# Tuning a nanobody against a Chryseobacterium SMI1/KNR4 family protein

The target was an SMI1/KNR4 family protein from Chryseobacterium sp. KBW03, or possibly one domain of it.

Target sequence: MGVQPDMIKAKEKELSIQLTDELSIFFQNISKLILEGVEINFTELADETIQKKQYLTLGEFWLYGDGDQLLYNLENHHIYIFAHENQPPKAIKVANSFTDFIEKKLVTYLKEYE

The binder began as this 122-residue nanobody: QVQLQESGGGLVQAGGSLRLSCAASGTTYGILSMGWYRQAPGKEREFVATITSIDIIIYADSVKGRFTISRDNAKNTVYLQMNSLKPEDTAVYYCAVRRRLSGSPRDFIIYWGQGTQVTVSS

Predicted complex (target, then binder):
Amino acid sequence: MGVQPDMIKAKEKELSIQLTDELSIFFQNISKLILEGVEINFTELADETIQKKQYLTLGEFWLYGDGDQLLYNLENHHIYIFAHENQPPKAIKVANSFTDFIEKKLVTYLKEYE
Amino acid sequence: QVQLQESGGGLVQAGGSLRLSCAASGTTYGILSMGWYRQAPGKEREFVATITSIDIIIYADSVKGRFTISRDNAKNTVYLQMNSLKPEDTAVYYCAVRRRLSGSPRDFIIYWGQGTQVTVSS
């Protein structure tokens, strides 16, 4: 179940950002995605500055650490995780786009059900 | 239950190479990641490398460019190719496998190998 366009506009106003088309289209189709080790949730979107770079927090990533933040870089549109258990903690790039990240996860999920 | 069988450790001169293997058996569906940690005498166990089920590979900064992790899905086996070894790489290397227990992202278990000794002489 997807997010209505006026709720997307309200979230954009709340956070003082504009969602990219790929994120807006995704959330208009699915407000919450939970696949093995990954959670993405529209209602929990938040902006965050890490090491002088601005990110949109998308959700959680459990394939590496215990609940690393899944991050969308608002300038380059790459996907990162904030690897909080690293020494030192740091953002690690994990995909070149949101669409690429989602396709990787869907392919893996579908292989589990073949 | 996942059983882990590690191999490939040993003694090697600085600049040399070793290849570690860790084969997972038993309940091998739902593996989220396979990877390696190490523990040197008197130090905390530290992360080395992991490969996730969606082929995201992450290395510790200290091993980038020298170590390569890979996986053979048909054998449920993870490998760590260690090149340009230094005395600082001397440690017990542990295989770690993260497996889901349910559909919840927070419901997982980590299985650990017994460890294999890697000793790099100068």

The site centred on a target loop carrying Trp62, Leu63 and Tyr64, with acidic residues such as Glu36 and a helix bearing Lys105 nearby. Numbering runs sequentially along each chain, without an antibody scheme, and every mutation belongs to the binder. All structures and outcomes here were computed rather than measured, so real binding may differ.

Each variant was built on and compared with the current lead, meaning the best design up to that point.

## 1. L32I and I54T

The bottom line on L32I with I54T was much poorer predicted binding. The binder's Leu32, in CDR1, had rested against target Glu36 and Leu63, while Ile54, in CDR2, had touched target Leu63, Phe101, Lys104, Lys105 and Thr108. Isoleucine branches closer to the backbone than leucine, and threonine is smaller and more polar than isoleucine, so either mutation could have loosened the fit. The variant could not be placed reliably, and the starting design remained the lead.

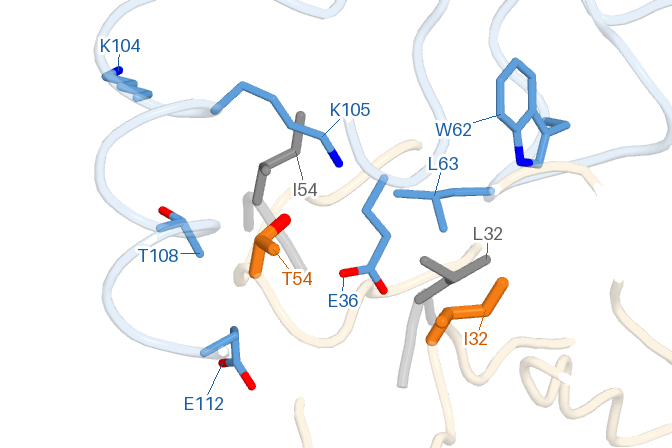
L32I and I54T near target Glu36, Leu63, Lys105 and Thr108, with old side chains gray, new ones orange and target residues blue. Each close-up shows one of several predicted models, with close polar atoms joined by dashes; the text goes by what most predictions agree on, which may be fewer bonds.

## 2. L32H

As far as binding the target went, L32H was predicted to be detrimental. Histidine put a polar ring where leucine had met target Glu36 and Leu63. No dependable structure emerged, but a poorer hydrophobic match with Leu63 was a plausible cause. The binder kept Leu32.

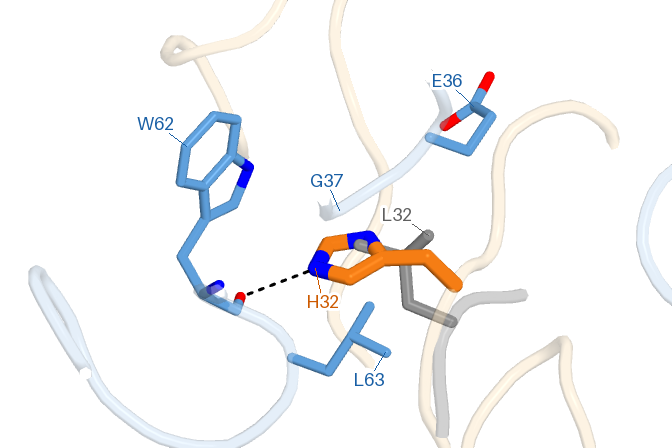
L32H beside target Glu36, Gly37, Trp62 and Leu63.

## 3. R98M, P105H and R106S

Relative to the current lead, the variant with R98M, P105H and R106S was expected to bind worse. In CDR3, Arg98 had hydrogen-bonded to the backbone of target Trp62, Pro105 had lain against target Ile34, Gly37 and Trp62, and Arg106 had formed a salt bridge with target Glu60. Removing positive charges beside an acidic surface may have hurt, although the new geometry was uncertain and no single mutation could be blamed. All three were dropped.

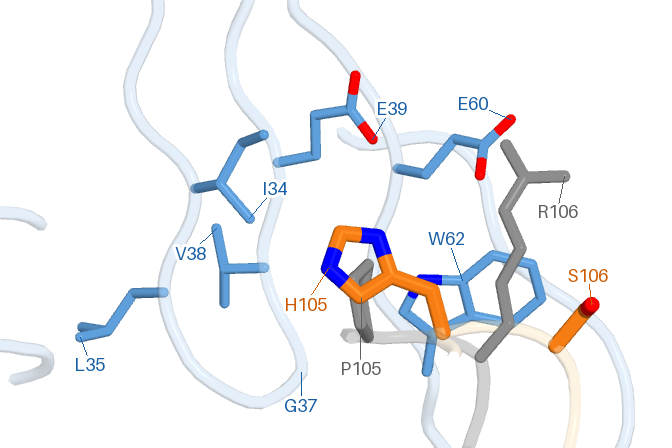
P105H and R106S with target Ile34, Gly37, Glu60 and Trp62.

## 4. L32Y, I56T and R98I

The verdict on L32Y, I56T and R98I was far weaker modelled binding, and none was kept. Without a trustworthy pose, only the old contacts offered clues. Tyrosine added bulk beside target Glu36 and Leu63, threonine brought a hydroxyl toward the hydrophobic target residues Phe61 and Val94, and isoleucine lacked arginine's hydrogen-bonding side chain. Any of these might have contributed.

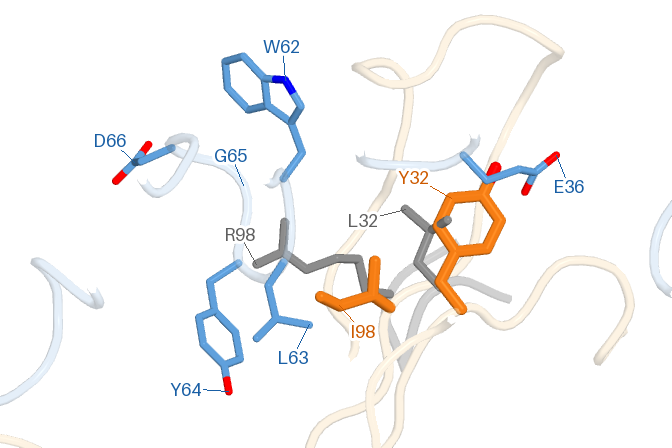
L32Y and R98I near target Glu36 and the loop from Trp62 to Asp66.

## 5. I54L

For binding the target, I54L was computed to be harmful. The binder's Ile54 had nestled between target Leu63 and the region from Phe101 to Thr108. Leucine has the same size and similar hydrophobicity, so the loss suggested that shape mattered here, though its own contacts could not be established. The lead retained isoleucine.

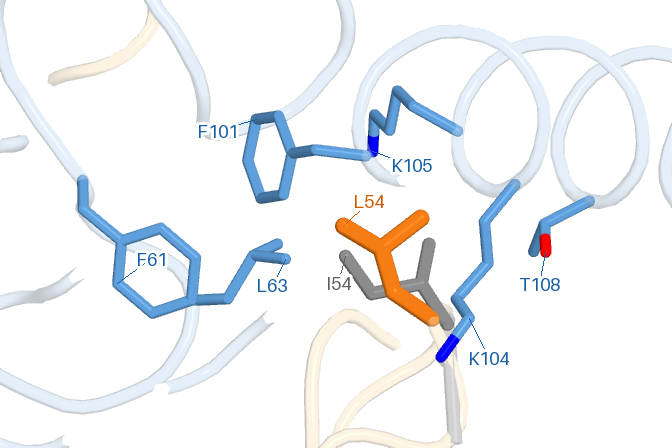
I54L among target Leu63, Phe101, Lys104, Lys105 and Thr108.

## 6. L32W and I56V

Compared with the current lead, L32W with I56V was predicted to bind less well. Tryptophan may have been too large for the space beside target Glu36 and Leu63, while valine offered less reach toward target Phe61 and Val94. The modelled complex was too uncertain to support either explanation, and the pair was discarded.

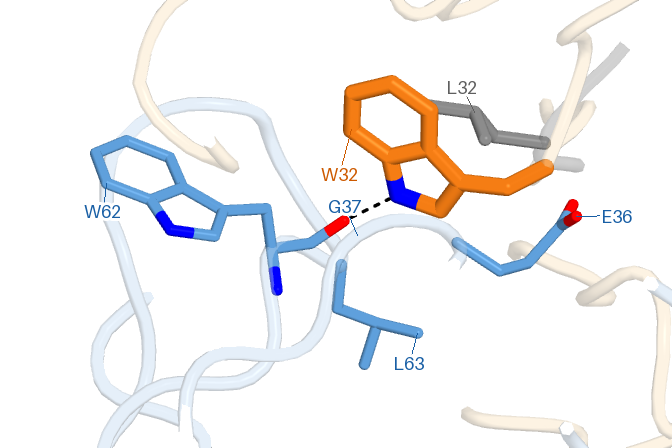
L32W next to target Glu36, Gly37, Trp62 and Leu63.

## 7. I58F and R106K

The bottom line on I58F with R106K was improved predicted binding. In CDR2, Ile58 had touched only target Tyr64, whereas Phe58 also reached target Phe61, Ile81, Ile92 and Val94. The binder's Lys106 stayed against target Trp62 but lacked arginine's salt bridge to target Glu60. An aromatic ring covering more of a hydrophobic patch seemed the likelier source of the gain, but neither mutation was tested alone. Both entered the new lead.

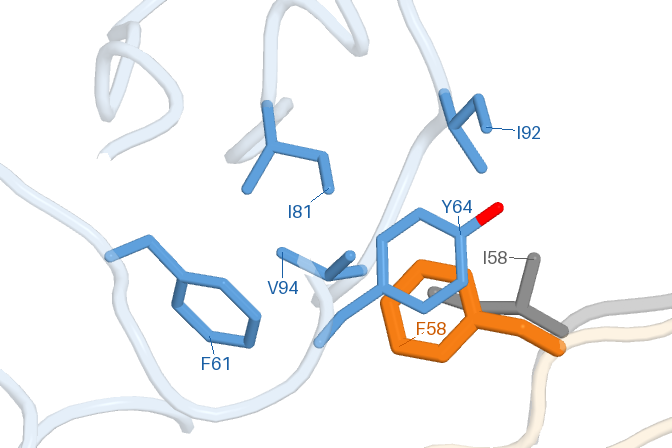
I58F with target Phe61, Tyr64, Ile81, Ile92 and Val94.

## 8. R98I, G103I and F108I

As far as modelled binding went, R98I, G103I and F108I together were severely detrimental. In the lead, Arg98 had hydrogen-bonded to the target backbone at Trp62, Tyr64 and Gly65 and paired with target Asp66, roles an isoleucine side chain cannot fill. The binder's Gly103 had only grazed target Ile34, and its Phe108 had leaned on target Trp62. No reliable pose was found, so lost polar bonds and a stiffer CDR3 both remained possible causes. The lead was unchanged.

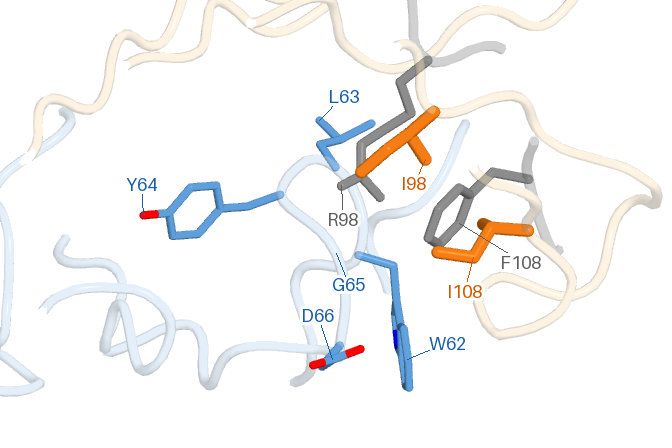
R98I and F108I beside target Trp62, Tyr64, Gly65 and Asp66.

## 9. P105N

Relative to the current lead, P105N was expected to bind better. Proline had simply rested against target Ile34, Gly37, Glu39 and Trp62. Asparagine still touched Gly37 and Trp62, and it added hydrogen bonds to target Glu39 and the backbone of target Leu35 and Gly37. This polar loop edge apparently suited a residue able to donate hydrogen bonds, which proline cannot do. The gain came even though the binder's Arg98 lost its bond to target Trp62 and its contact with target Leu63. P105N was carried forward.

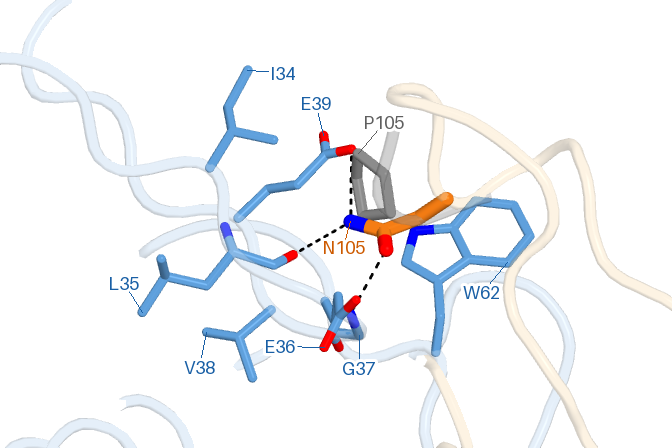
P105N near target Leu35, Gly37, Glu39 and Trp62.

## 10. S53Y and K106R

The result for S53Y with K106R was much poorer computed binding. In CDR2, Ser53 had used its backbone to hydrogen-bond with target Thr108, while the binder's Lys106 had touched target Trp62. Tyrosine demanded far more room than serine, whereas K106R restored the starting residue. With no credible placement for the variant, the cause stayed open, and neither mutation was adopted.

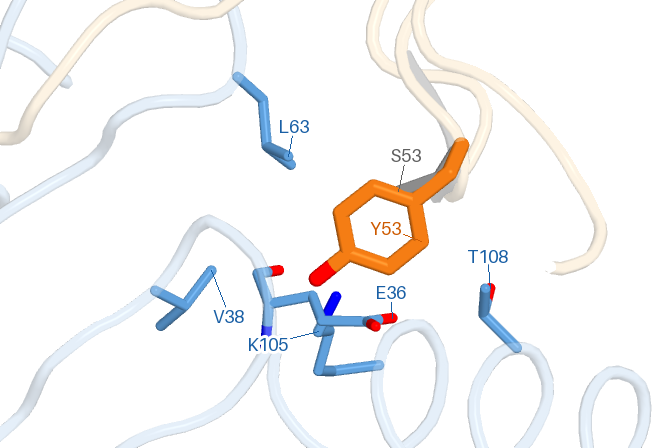
S53Y overlaid on the earlier design's pose, near target Glu36, Leu63, Lys105 and Thr108.

## 11. S53Y and F108I

In terms of target binding, S53Y with F108I was predicted to be highly damaging. Besides enlarging the residue bonded to target Thr108, the variant removed an aromatic ring that had lain against target Trp62 and Asp66. Its new contacts could not be read with confidence, and the lead stood.

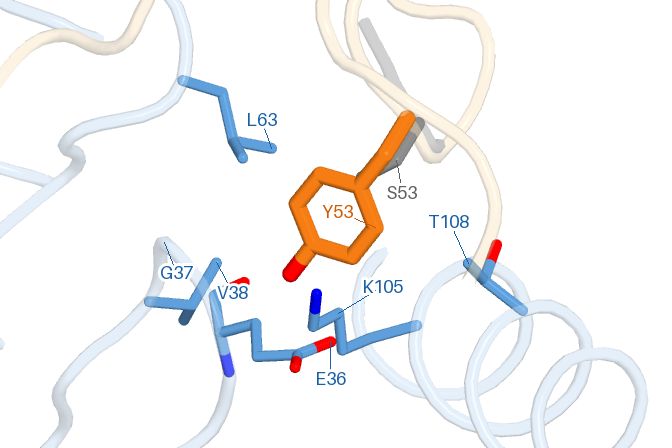
S53Y superimposed on the earlier design's pose, with target Glu36, Gly37, Leu63 and Thr108.

## 12. S53Y

Against the current lead, S53Y alone was expected to bind far worse. Tyrosine was therefore enough to cause a large loss in this sequence background. Its bulk may have disturbed CDR2 and the backbone bond to target Thr108, although there was no dependable structure to confirm that. The variant was set aside.

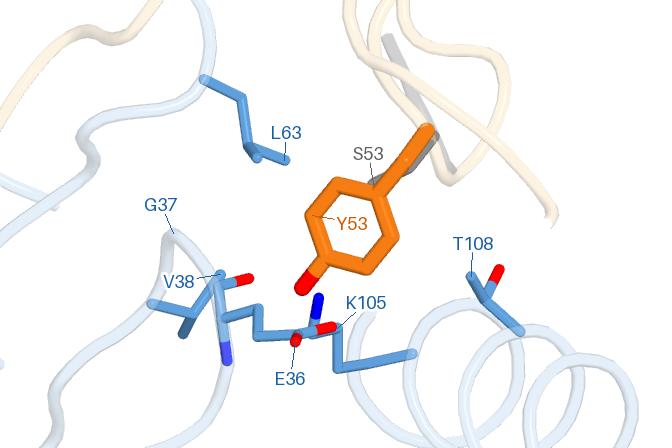
S53Y laid onto the earlier design's pose, beside target Glu36, Val38, Leu63 and Thr108.

## 13. Y29R, S53Y and F108I

The bottom line on Y29R, S53Y and F108I was improved predicted binding, and all three joined the lead. The binder's Tyr53 gave up serine's bond to target Thr108, but hydrogen-bonded to the backbone of target Glu36 and settled against target Glu36, Leu63, Tyr109 and Tyr113. Its neighbour Ile54 traded target Lys104 for Leu106 and Tyr109. In CDR3, Ile108 kept contact with target Trp62, and Arg98 regained its bond to that residue's backbone.

Only Y29R separated this design from variant 11, so it made the difference in this background. Yet the binder's Tyr29 had merely brushed target Glu112, and Arg29 made no lasting contact. The contacts did not explain the rescue, though an indirect effect on CDR1 shape or overall charge was conceivable.

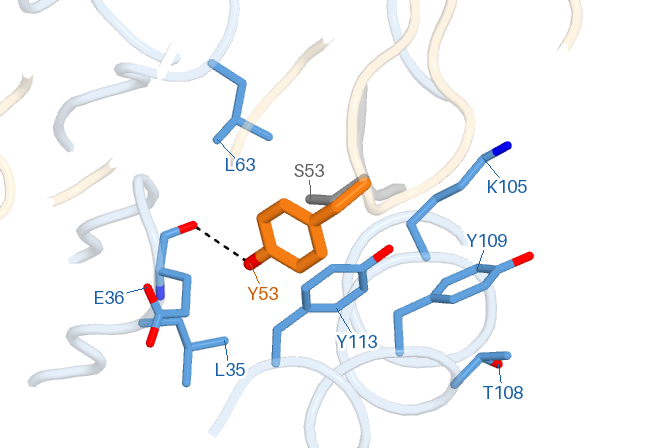
S53Y among target Glu36, Leu63, Tyr109 and Tyr113.

## 14. R98L

As far as binding the target went, R98L was modelled as strongly detrimental. The binder's Arg98 had bonded to the backbone of target Trp62 and Gly65, lain against target Tyr64 and formed a salt bridge with target Asp66. Leucine offered neither the charge nor the side-chain donors. Although its pose was unresolved, this single mutation gave the clearest evidence that the polar network mattered. Arginine stayed.

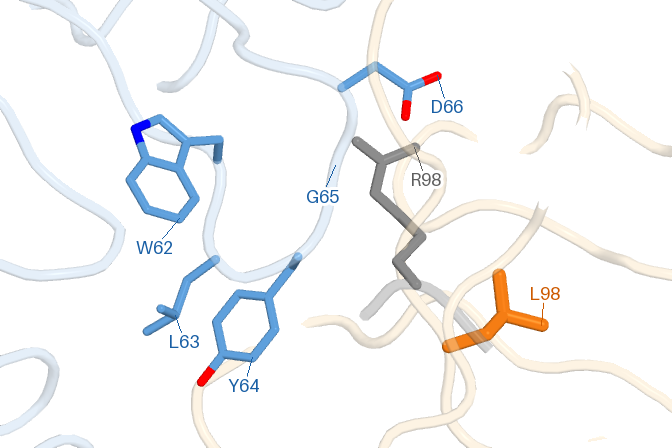
R98L by the target loop from Trp62 to Asp66.

## 15. Y53S and K106R

Relative to the current lead, Y53S with K106R was expected to bind about the same. The binder's Ser53 only skimmed target Leu63, Lys105 and Thr108, while its Arg106 touched target Trp62 as lysine had. Elsewhere in the binder, Leu32 lost contact with target Gly37, and Arg100 lost its salt bridge to target Glu36. The thinner interface did not account for the even result, which cautioned against treating tyrosine's contacts as essential. The lead was retained.

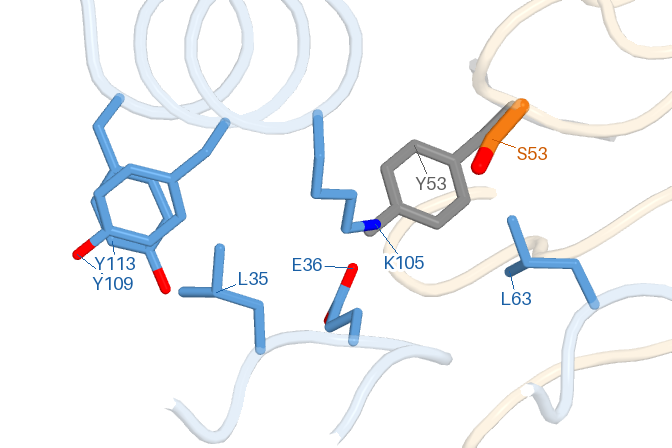
Y53S with target Glu36, Leu63, Lys105, Tyr109 and Tyr113.

## 16. I108V

The verdict on I108V was that predicted binding was essentially unaffected. Valine rested on target Trp62 just as isoleucine had, suggesting that the extra carbon added little. The lead kept Ile108.

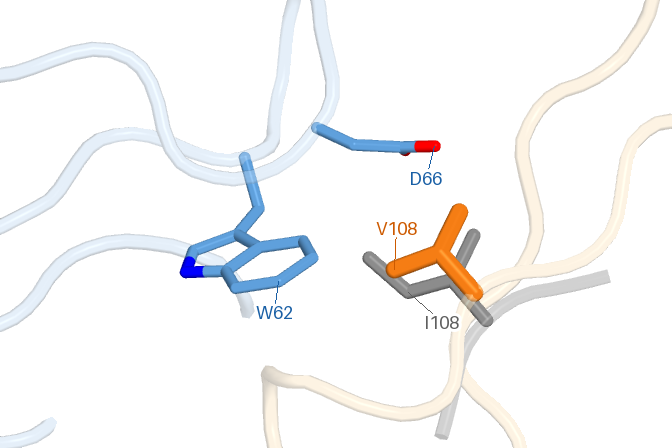
I108V near target Trp62 and Asp66.

## What the target wants from a binder

The best design was variant 13, which carried Y29R, S53Y, I58F, P105N, R106K and F108I. It had a confidently modelled interface and was predicted to bind far better than the starting nanobody.

Final sequence: QVQLQESGGGLVQAGGSLRLSCAASGTTRGILSMGWYRQAPGKEREFVATITYIDIIFYADSVKGRFTISRDNAKNTVYLQMNSLKPEDTAVYYCAVRRRLSGSNKDIIIYWGQGTQVTVSS

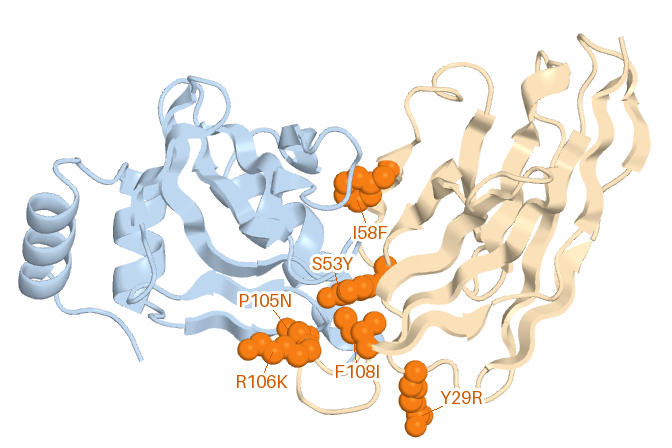
The final complex, with the target pale blue, the binder pale orange and side chains that differ from the start as orange spheres.

The predictions favored a binder that surrounded the target's Trp62 to Asp66 loop with well-fitted hydrophobic groups and specific polar bonds. On the hydrophobic side, they preferred binder Leu32 and Ile54 against target Leu63. An aromatic residue at binder position 58, introduced alongside Lys106, covered target Tyr64 and the neighbouring strands. The binder's Ile56 shared that patch, although it was never varied alone.

On the polar side, they favored arginine at binder position 98, facing the target loop's backbone and Asp66, and asparagine at binder position 105, bonding to target Leu35, Gly37 and Glu39. Beside target Trp62, binder position 108 accepted isoleucine or valine in the final background. Tyrosine at binder position 53 fared well only in designs carrying Arg29, and even there serine did about as well when paired with Arg106.

The changes that the predictions disfavored were hydrophobic replacements for binder Arg98, rings or altered branching at binder position 32, even conservative swaps at binder position 54, and tyrosine at binder position 53 without a supporting background.